Fitting an antibody to a mixed surface on an archaeal DUF1858 protein

A surface that mixes oily side chains, charges and exposed backbone poses an awkward chemical problem. Covering the oily parts is favorable, but each polar group buried along the way loses its water and needs a new partner. Our target, a DUF1858 domain-containing protein from Archaea, presents such a surface across its helices and loops, and our binder is an antibody Fv.

Target sequence: MITKESIIGDVLKKYPDSAEVMFKHGLHCIGCRVSAYESIENGCKVHGMDEKQVDALVKEINKSIRA

Starting Fv: VH: QVQLVQSGAEVKKPGSSVKVSCKASGGTSNLYYIGWVRQAPGQGLEWVGSVFVLFSYANYARKFQGRVTITADKSSNIAYMELTSLRFEDTAVYYCAREGFERPVPGSRKTYELEYVWGQGTTVTVSS VL: QSALTQPPSASGSPGQSVTISCTGTYNDVGDYNYVSWYQQHAGKVPKLMIFEDNRRASGVPDRFSGSKSGNTASLTVSGLQAEDEADYYCSSIVVKSYLEVFGGGTKLTVL

Every structure and binding outcome here is a computational prediction, and none comes from an experiment. Binder residues carry a VH or VL label and are numbered sequentially along each chain, without an antibody numbering scheme. Residues without that label belong to the target.

In the starting model, VH F52, VH F55 and VH Y57 gather around target F23, while VH E99 and VL E100 form salt bridges with target R33. Each variant is compared with the parent, meaning the best design so far.

Is VH F55Y an upgrade over the parent for binding? Prediction: No, it's a downgrade. VH F55 rests against target E20 and F23, and with tyrosine there the complex has no reliable pose. The added hydroxyl may be hard to accommodate against this helix. The parent stays.

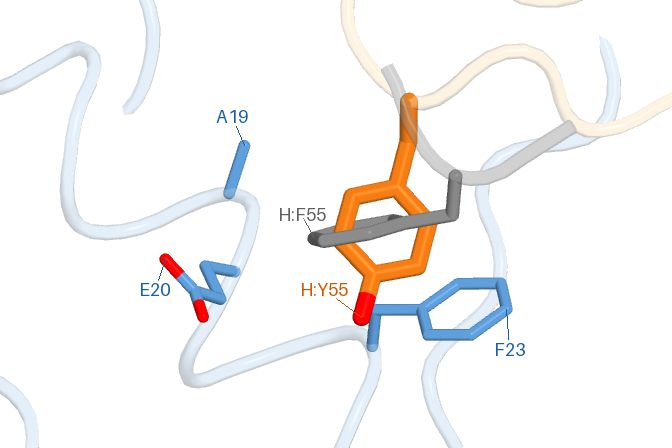
VH F55Y beside target A19, E20 and F23, with the old side chain in gray, the new one in orange and target residues in blue. Only one of the repeated predictions is pictured each time, with dashes for its possible hydrogen bonds; the discussion ignores those that don't recur across predictions.

Could VH Y33W strengthen binding to the target? Prediction: No, binding likely stays level. VH Y33 hydrogen-bonds to the backbone of target H28 and touches G31, whereas tryptophan bonds to the backbone of I30. VL V95 also picks up target V34. Trading one backbone partner for another appears to be an even exchange, and the parent is unchanged.

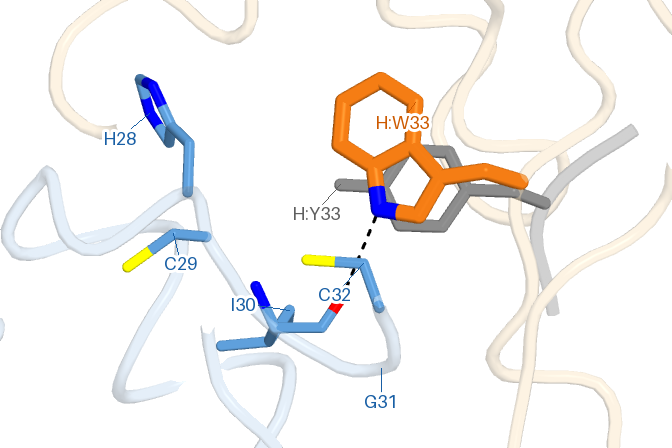
VH Y33W along the target loop from H28 to C32.

Better, worse or tie: which tag fits VH Y33W/Y112W? Prediction: Better. VH W33 makes the same backbone trade as before. VH Y112 leans only on target K13, but tryptophan there also covers G9, A36 and Y37 and hydrogen-bonds to D10. VH F101 shifts from target K13 toward G31 and A36.

Since VH Y33W alone is a tie, the broader ring at VH 112 probably supplies the gain, though it may depend on its companion. Both mutations enter the parent.

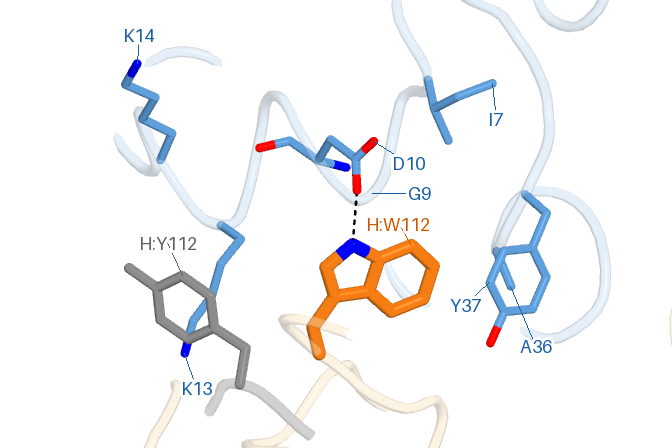
VH Y112W among target G9, D10, K13, A36 and Y37.

Does VL K96R improve on the parent's binding? Prediction: No, it's a sideways move. Lysine and arginine both merely graze target V46 and H47. Keeping the same charge at the rim of the interface seems to change little, and the mutation is left behind.

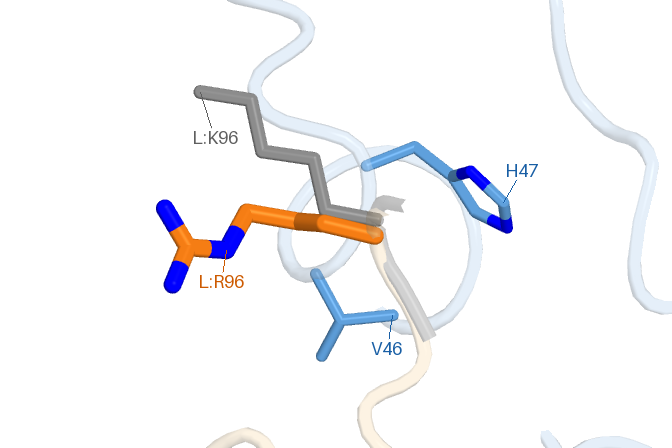
VL K96R near target V46 and H47.

Could VH Y57M with VL Y32N/S36R/S91T boost binding? Prediction: No, it likely reduces binding sharply. In the parent, VH Y57 lies against target F23 and H28 and hydrogen-bonds to the latter, VL Y32 touches V46, and VL S36 and VL S91 sit at the edge of R33. The variant cannot be placed with confidence and is dropped. Losing the aromatic rings could hurt, as could putting an arginine near target R33, but these effects cannot be separated.

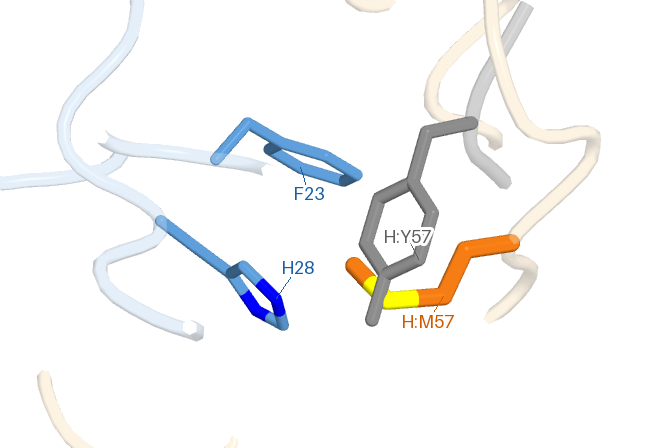
VH Y57M beside target F23 and H28.

Is VH E99D better, worse or a tie? Prediction: Tie. The shorter aspartate keeps the salt bridge to target R33, the hydrogen bond to its backbone and the contact with C32. Elsewhere, VH W33 gains target C32 while VH W112 loses G9 and its bond to D10. Either acid appears able to reach the arginine, and the parent keeps glutamate.

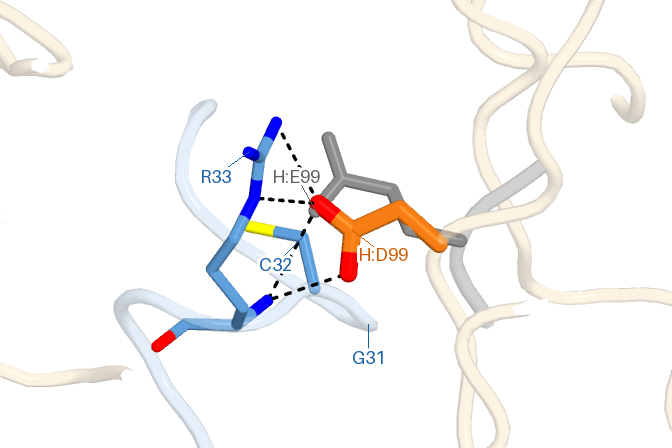
VH E99D with target G31, C32 and R33.

Is VH F52L an upgrade for binding? Prediction: Yes, and a large one. Phenylalanine touches target F23 and I30, while leucine touches only F23. The neighbors adjust, however: VH L31 leaves target P16 for I30 and G31, and VH W33 gains C32.

A plausible reading is that the smaller side chain keeps an oily contact with target F23 while letting the first VH binding loop settle against the target. This variant becomes the parent.

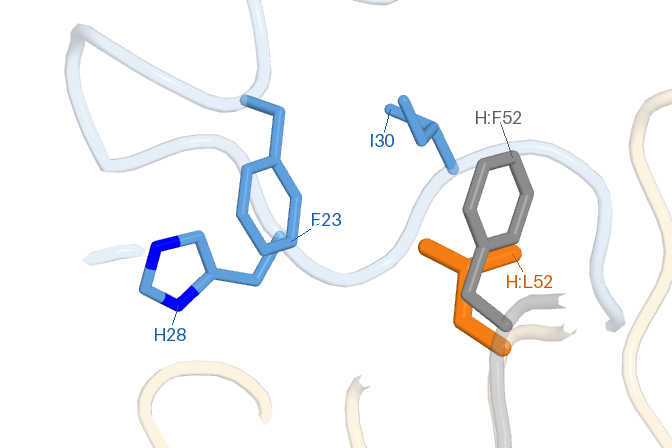
VH F52L next to target F23, H28 and I30.

Might VH L52I/Y57W/T111V with VL I93M tighten binding? Prediction: No, binding likely falls steeply. In the parent, VH L52 and VH Y57 share target F23, VH Y57 bonds to H28, VH T111 skims K13 and VL I93 meets V34. No dependable pose emerges for the variant. Reshaping the cluster around target F23 is a possible cause, though any of the mutations could contribute. None is kept.

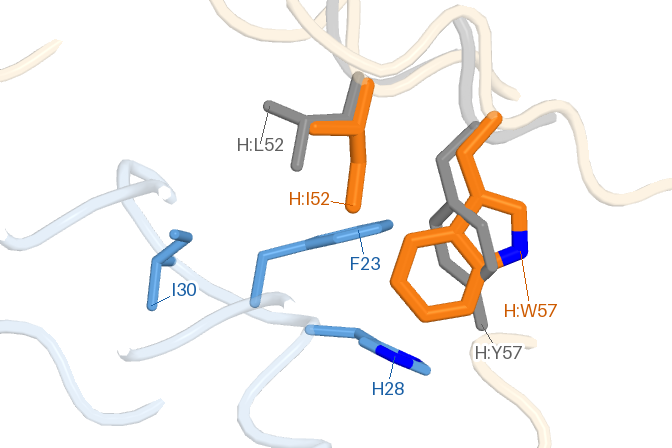
VH L52I/Y57W laid onto the parent's pose, with target F23, H28 and I30.

Which tag suits VH E102D: better, worse or tie? Prediction: Tie. Neither acid holds a lasting contact with the target, so shortening the side chain probably matters little. Elsewhere, VL K96 gains target H47 and VL E52 loses its packing against S35. The parent stands.

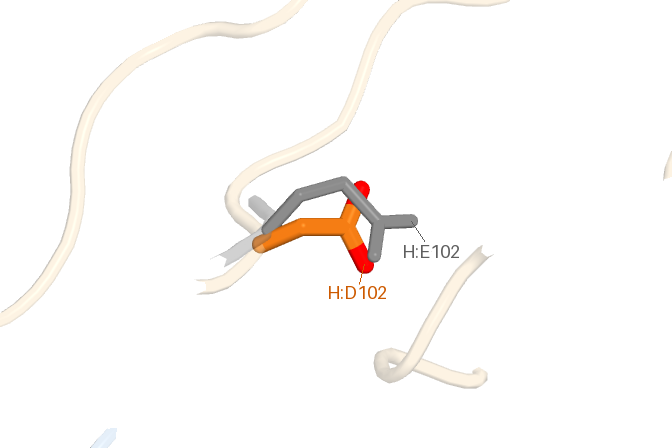
VH E102D, with no target residue close enough to draw.

Is VH L52I on its own a step up for binding? Prediction: No, it's a large step down. Leucine sits against target F23, while its isomer leaves the complex without a trustworthy pose. Isoleucine branches right beside the backbone, whereas leucine and phenylalanine branch one carbon farther out, which suggests that this position is sensitive to shape. Leucine stays.

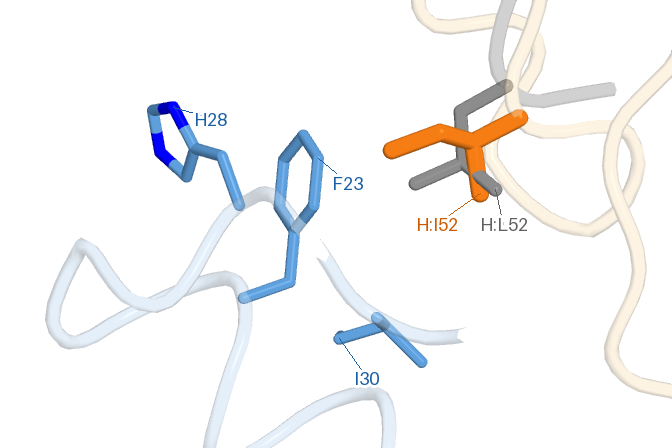
VH L52I beside target F23, H28 and I30.

Could VH K110L/L114I/Y116N with VL D31F strengthen binding? Prediction: No, it likely weakens binding greatly. VH L110 makes firmer contact with target Y37 than lysine does, but VH I114 keeps only R33, giving up C32 and a backbone hydrogen bond to Y37. VH N116 loses the tyrosine's contact with target R33, and VL F31 loses a faint one with V46.

Although VL S36 gains a bond to target R33, VH W112 lets go of D10, A36 and Y37. The damage seems to spread along the long VH loop, with no single mutation clearly responsible. The variant is discarded.

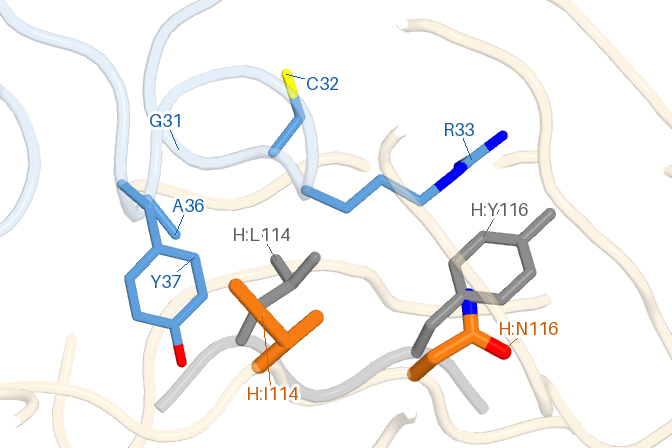
VH L114I/Y116N near target C32, R33, A36 and Y37.

On the present parent, is VL K96R better, worse or a tie? Prediction: Tie. Arginine now rests on target H47, which lysine only brushes. That extra contact at the rim apparently adds little, and the parent keeps lysine.

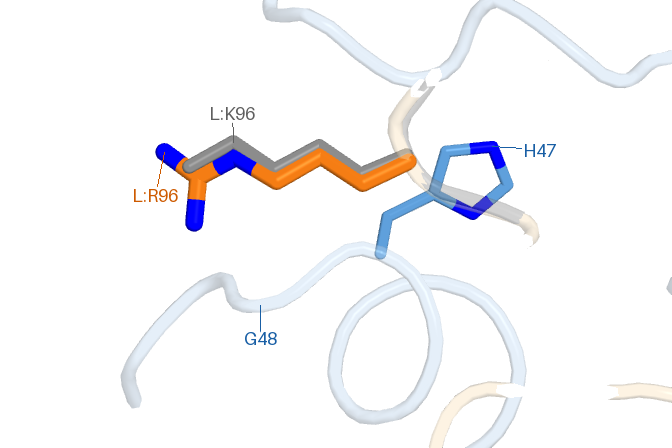
VL K96R beside target H47 and G48.

Is VH F101Q with VL D53V/I93L/K96R an upgrade for binding? Prediction: Yes, it's an upgrade. VH F101 spreads over target G9, L12, G31 and A36, while glutamine touches just G9 and hydrogen-bonds to its backbone. VL position 53 stays off the target, VL L93 keeps the contact with V34, and VL R96 grazes V46 where lysine grazes H47. VL Y32 loses target V46, and VL E52 loses S35.

Giving a backbone group a polar partner is an appealing explanation, but no variant isolates it, and the contacts alone do not settle the matter. All four mutations pass into the parent.

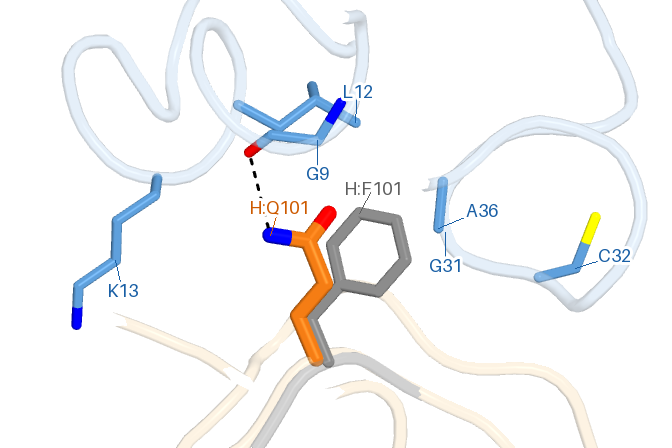
VH F101Q among target G9, L12, G31 and A36.

Could VH Y57P/L114I boost binding? Prediction: No, it likely cuts binding severely. The parent's VH Y57 engages target F23 and H28, and VH L114 spans C32, R33 and Y37. The variant finds no convincing pose and is set aside. Proline removes the aromatic ring and constrains the backbone, while isoleucine moves a branch point, so either could be disruptive.

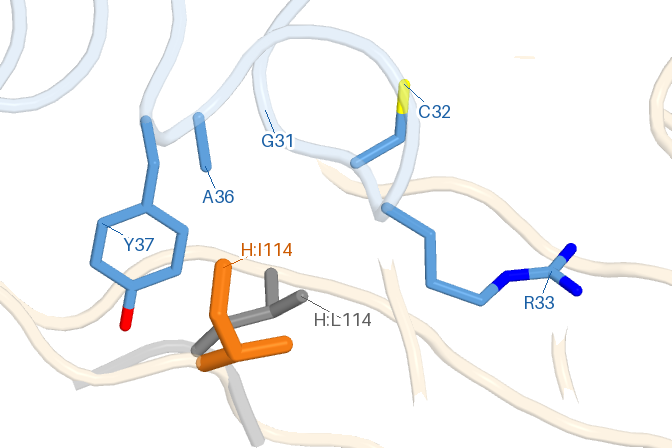
VH L114I laid onto the parent's pose, with target C32, R33 and Y37.

Better, worse or tie for VH L52T with VL F51W? Prediction: Worse, by a wide margin. VH L52 contacts target F23, and the framework residue VL F51 lies against R33 and Y37. Where their replacements sit is uncertain. Threonine shares isoleucine's early branch, which fits the shape argument at VH 52, but a bulkier ring near target R33 could also hurt. The parent is retained.

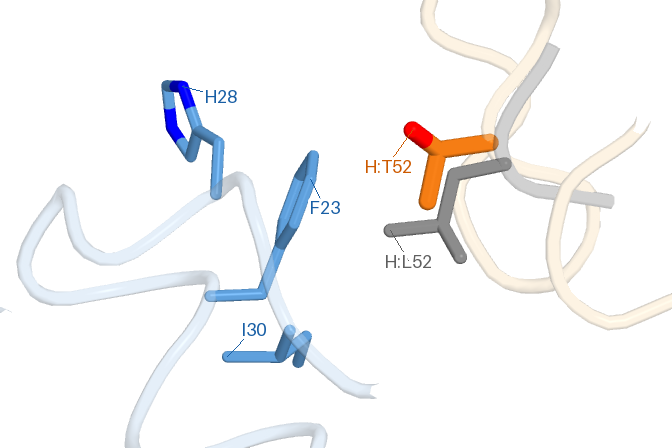
VH L52T laid onto the parent's pose, with target F23, H28 and I30.

Does VH F55W/E99Y upgrade the parent's binding? Prediction: No, it's a major downgrade. VH F55 covers target A19, E20 and F23, and VH E99 pairs with R33. The variant has no reliable pose. Tyrosine cannot replace a negative charge, and tryptophan may crowd a spot where even an added hydroxyl fares poorly. Neither mutation is carried forward.

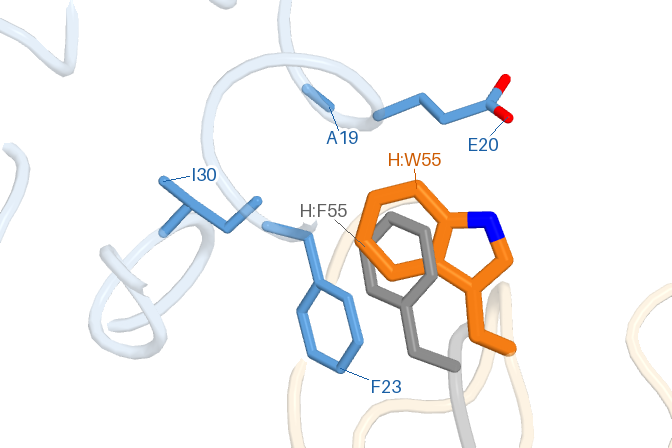
VH F55W near target A19, E20, F23 and I30.

Might VH L31N with VL Y98R improve binding? Prediction: No, binding likely drops a long way. VH L31 nestles among target L12, A19, I30 and G31, and VL Y98 leans on C29. With the mutations, the Fv's placement becomes uncertain. Both put strongly polar groups where the parent meets mostly nonpolar surface, which may explain the loss. The parent remains.

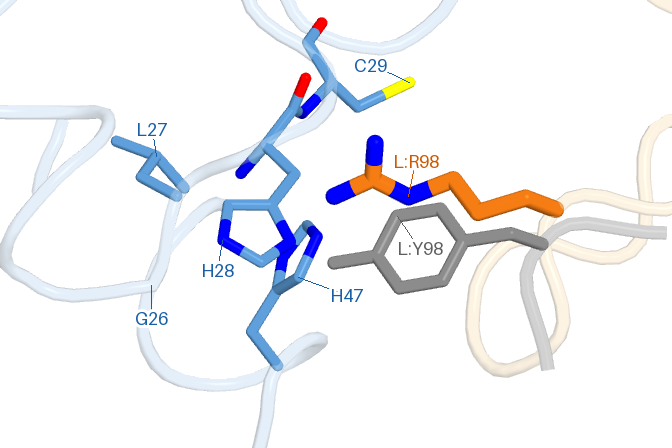
VL Y98R near target H28, C29 and H47.

How does VH L114Y with VL Y34I/S36W/V95Q rate: better, worse or tie? Prediction: Much worse. VH Y114 only skims target C32, where leucine covers C32, R33 and Y37. VL I34 loses the tyrosine's hydrogen bond to target E38 and its close fit with V34 and V46. VL Q95 just brushes target V46, where valine meets V34, V46 and H47.

VL W36 does press against target R33, which serine hardly reaches, but VL Y38 loses its bond to that arginine and VH W112 loses D10 and Y37. The cost is probably shared, and the variant is not kept.

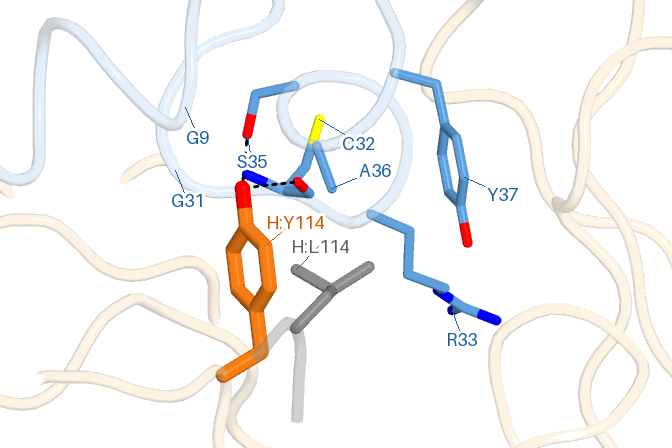
VH L114Y beside target C32, R33, A36 and Y37.

The best design overall carries VH Y33W/F52L/F101Q/Y112W and VL D53V/I93L/K96R. It is predicted to bind far better than the starting Fv, and its interface is modelled with confidence.

Final Fv: VH: QVQLVQSGAEVKKPGSSVKVSCKASGGTSNLYWIGWVRQAPGQGLEWVGSVLVLFSYANYARKFQGRVTITADKSSNIAYMELTSLRFEDTAVYYCAREGQERPVPGSRKTWELEYVWGQGTTVTVSS VL: QSALTQPPSASGSPGQSVTISCTGTYNDVGDYNYVSWYQQHAGKVPKLMIFEVNRRASGVPDRFSGSKSGNTASLTVSGLQAEDEADYYCSSLVVRSYLEVFGGGTKLTVL

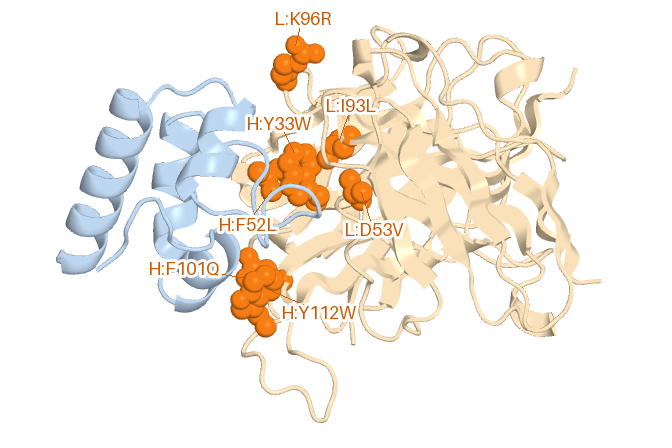
The whole final complex, with the target in pale blue, the binder in pale orange and the side chains that differ from the start as orange spheres.

So what does this target want? Around target F23, the predictions favor a closely fitted hydrophobic cluster: leucine at VH 52, phenylalanine at VH 55 and a tyrosine at VH 57 that also bonds to H28, with VH L31 on the neighboring oily patch. They favor tryptophan at VH 112, reaching from target K13 to Y37 while bonding to D10. VH W33 and VH Q101 offer hydrogen bonds to the target's backbone, though neither is shown to help alone.

Around target R33, the favored designs keep acids at VH 99, where glutamate or aspartate serves, and at VL 100. VL Y38 adds a hydrogen bond, and VH L114, VH Y116 and VL F51 provide nonpolar walls. Nearby, VL Y34, VL L93 and VL V95 cover target V34.

The clearest things to avoid are branching next to the backbone at VH 52 and an added hydroxyl at VH 55. Variants that replace VH Y57 or VH L114, or remove the charge at VH 99, also fare badly, although always alongside other mutations. Conservative swaps at the fringe, such as VL K96R and VH E102D, leave predicted binding about where it is.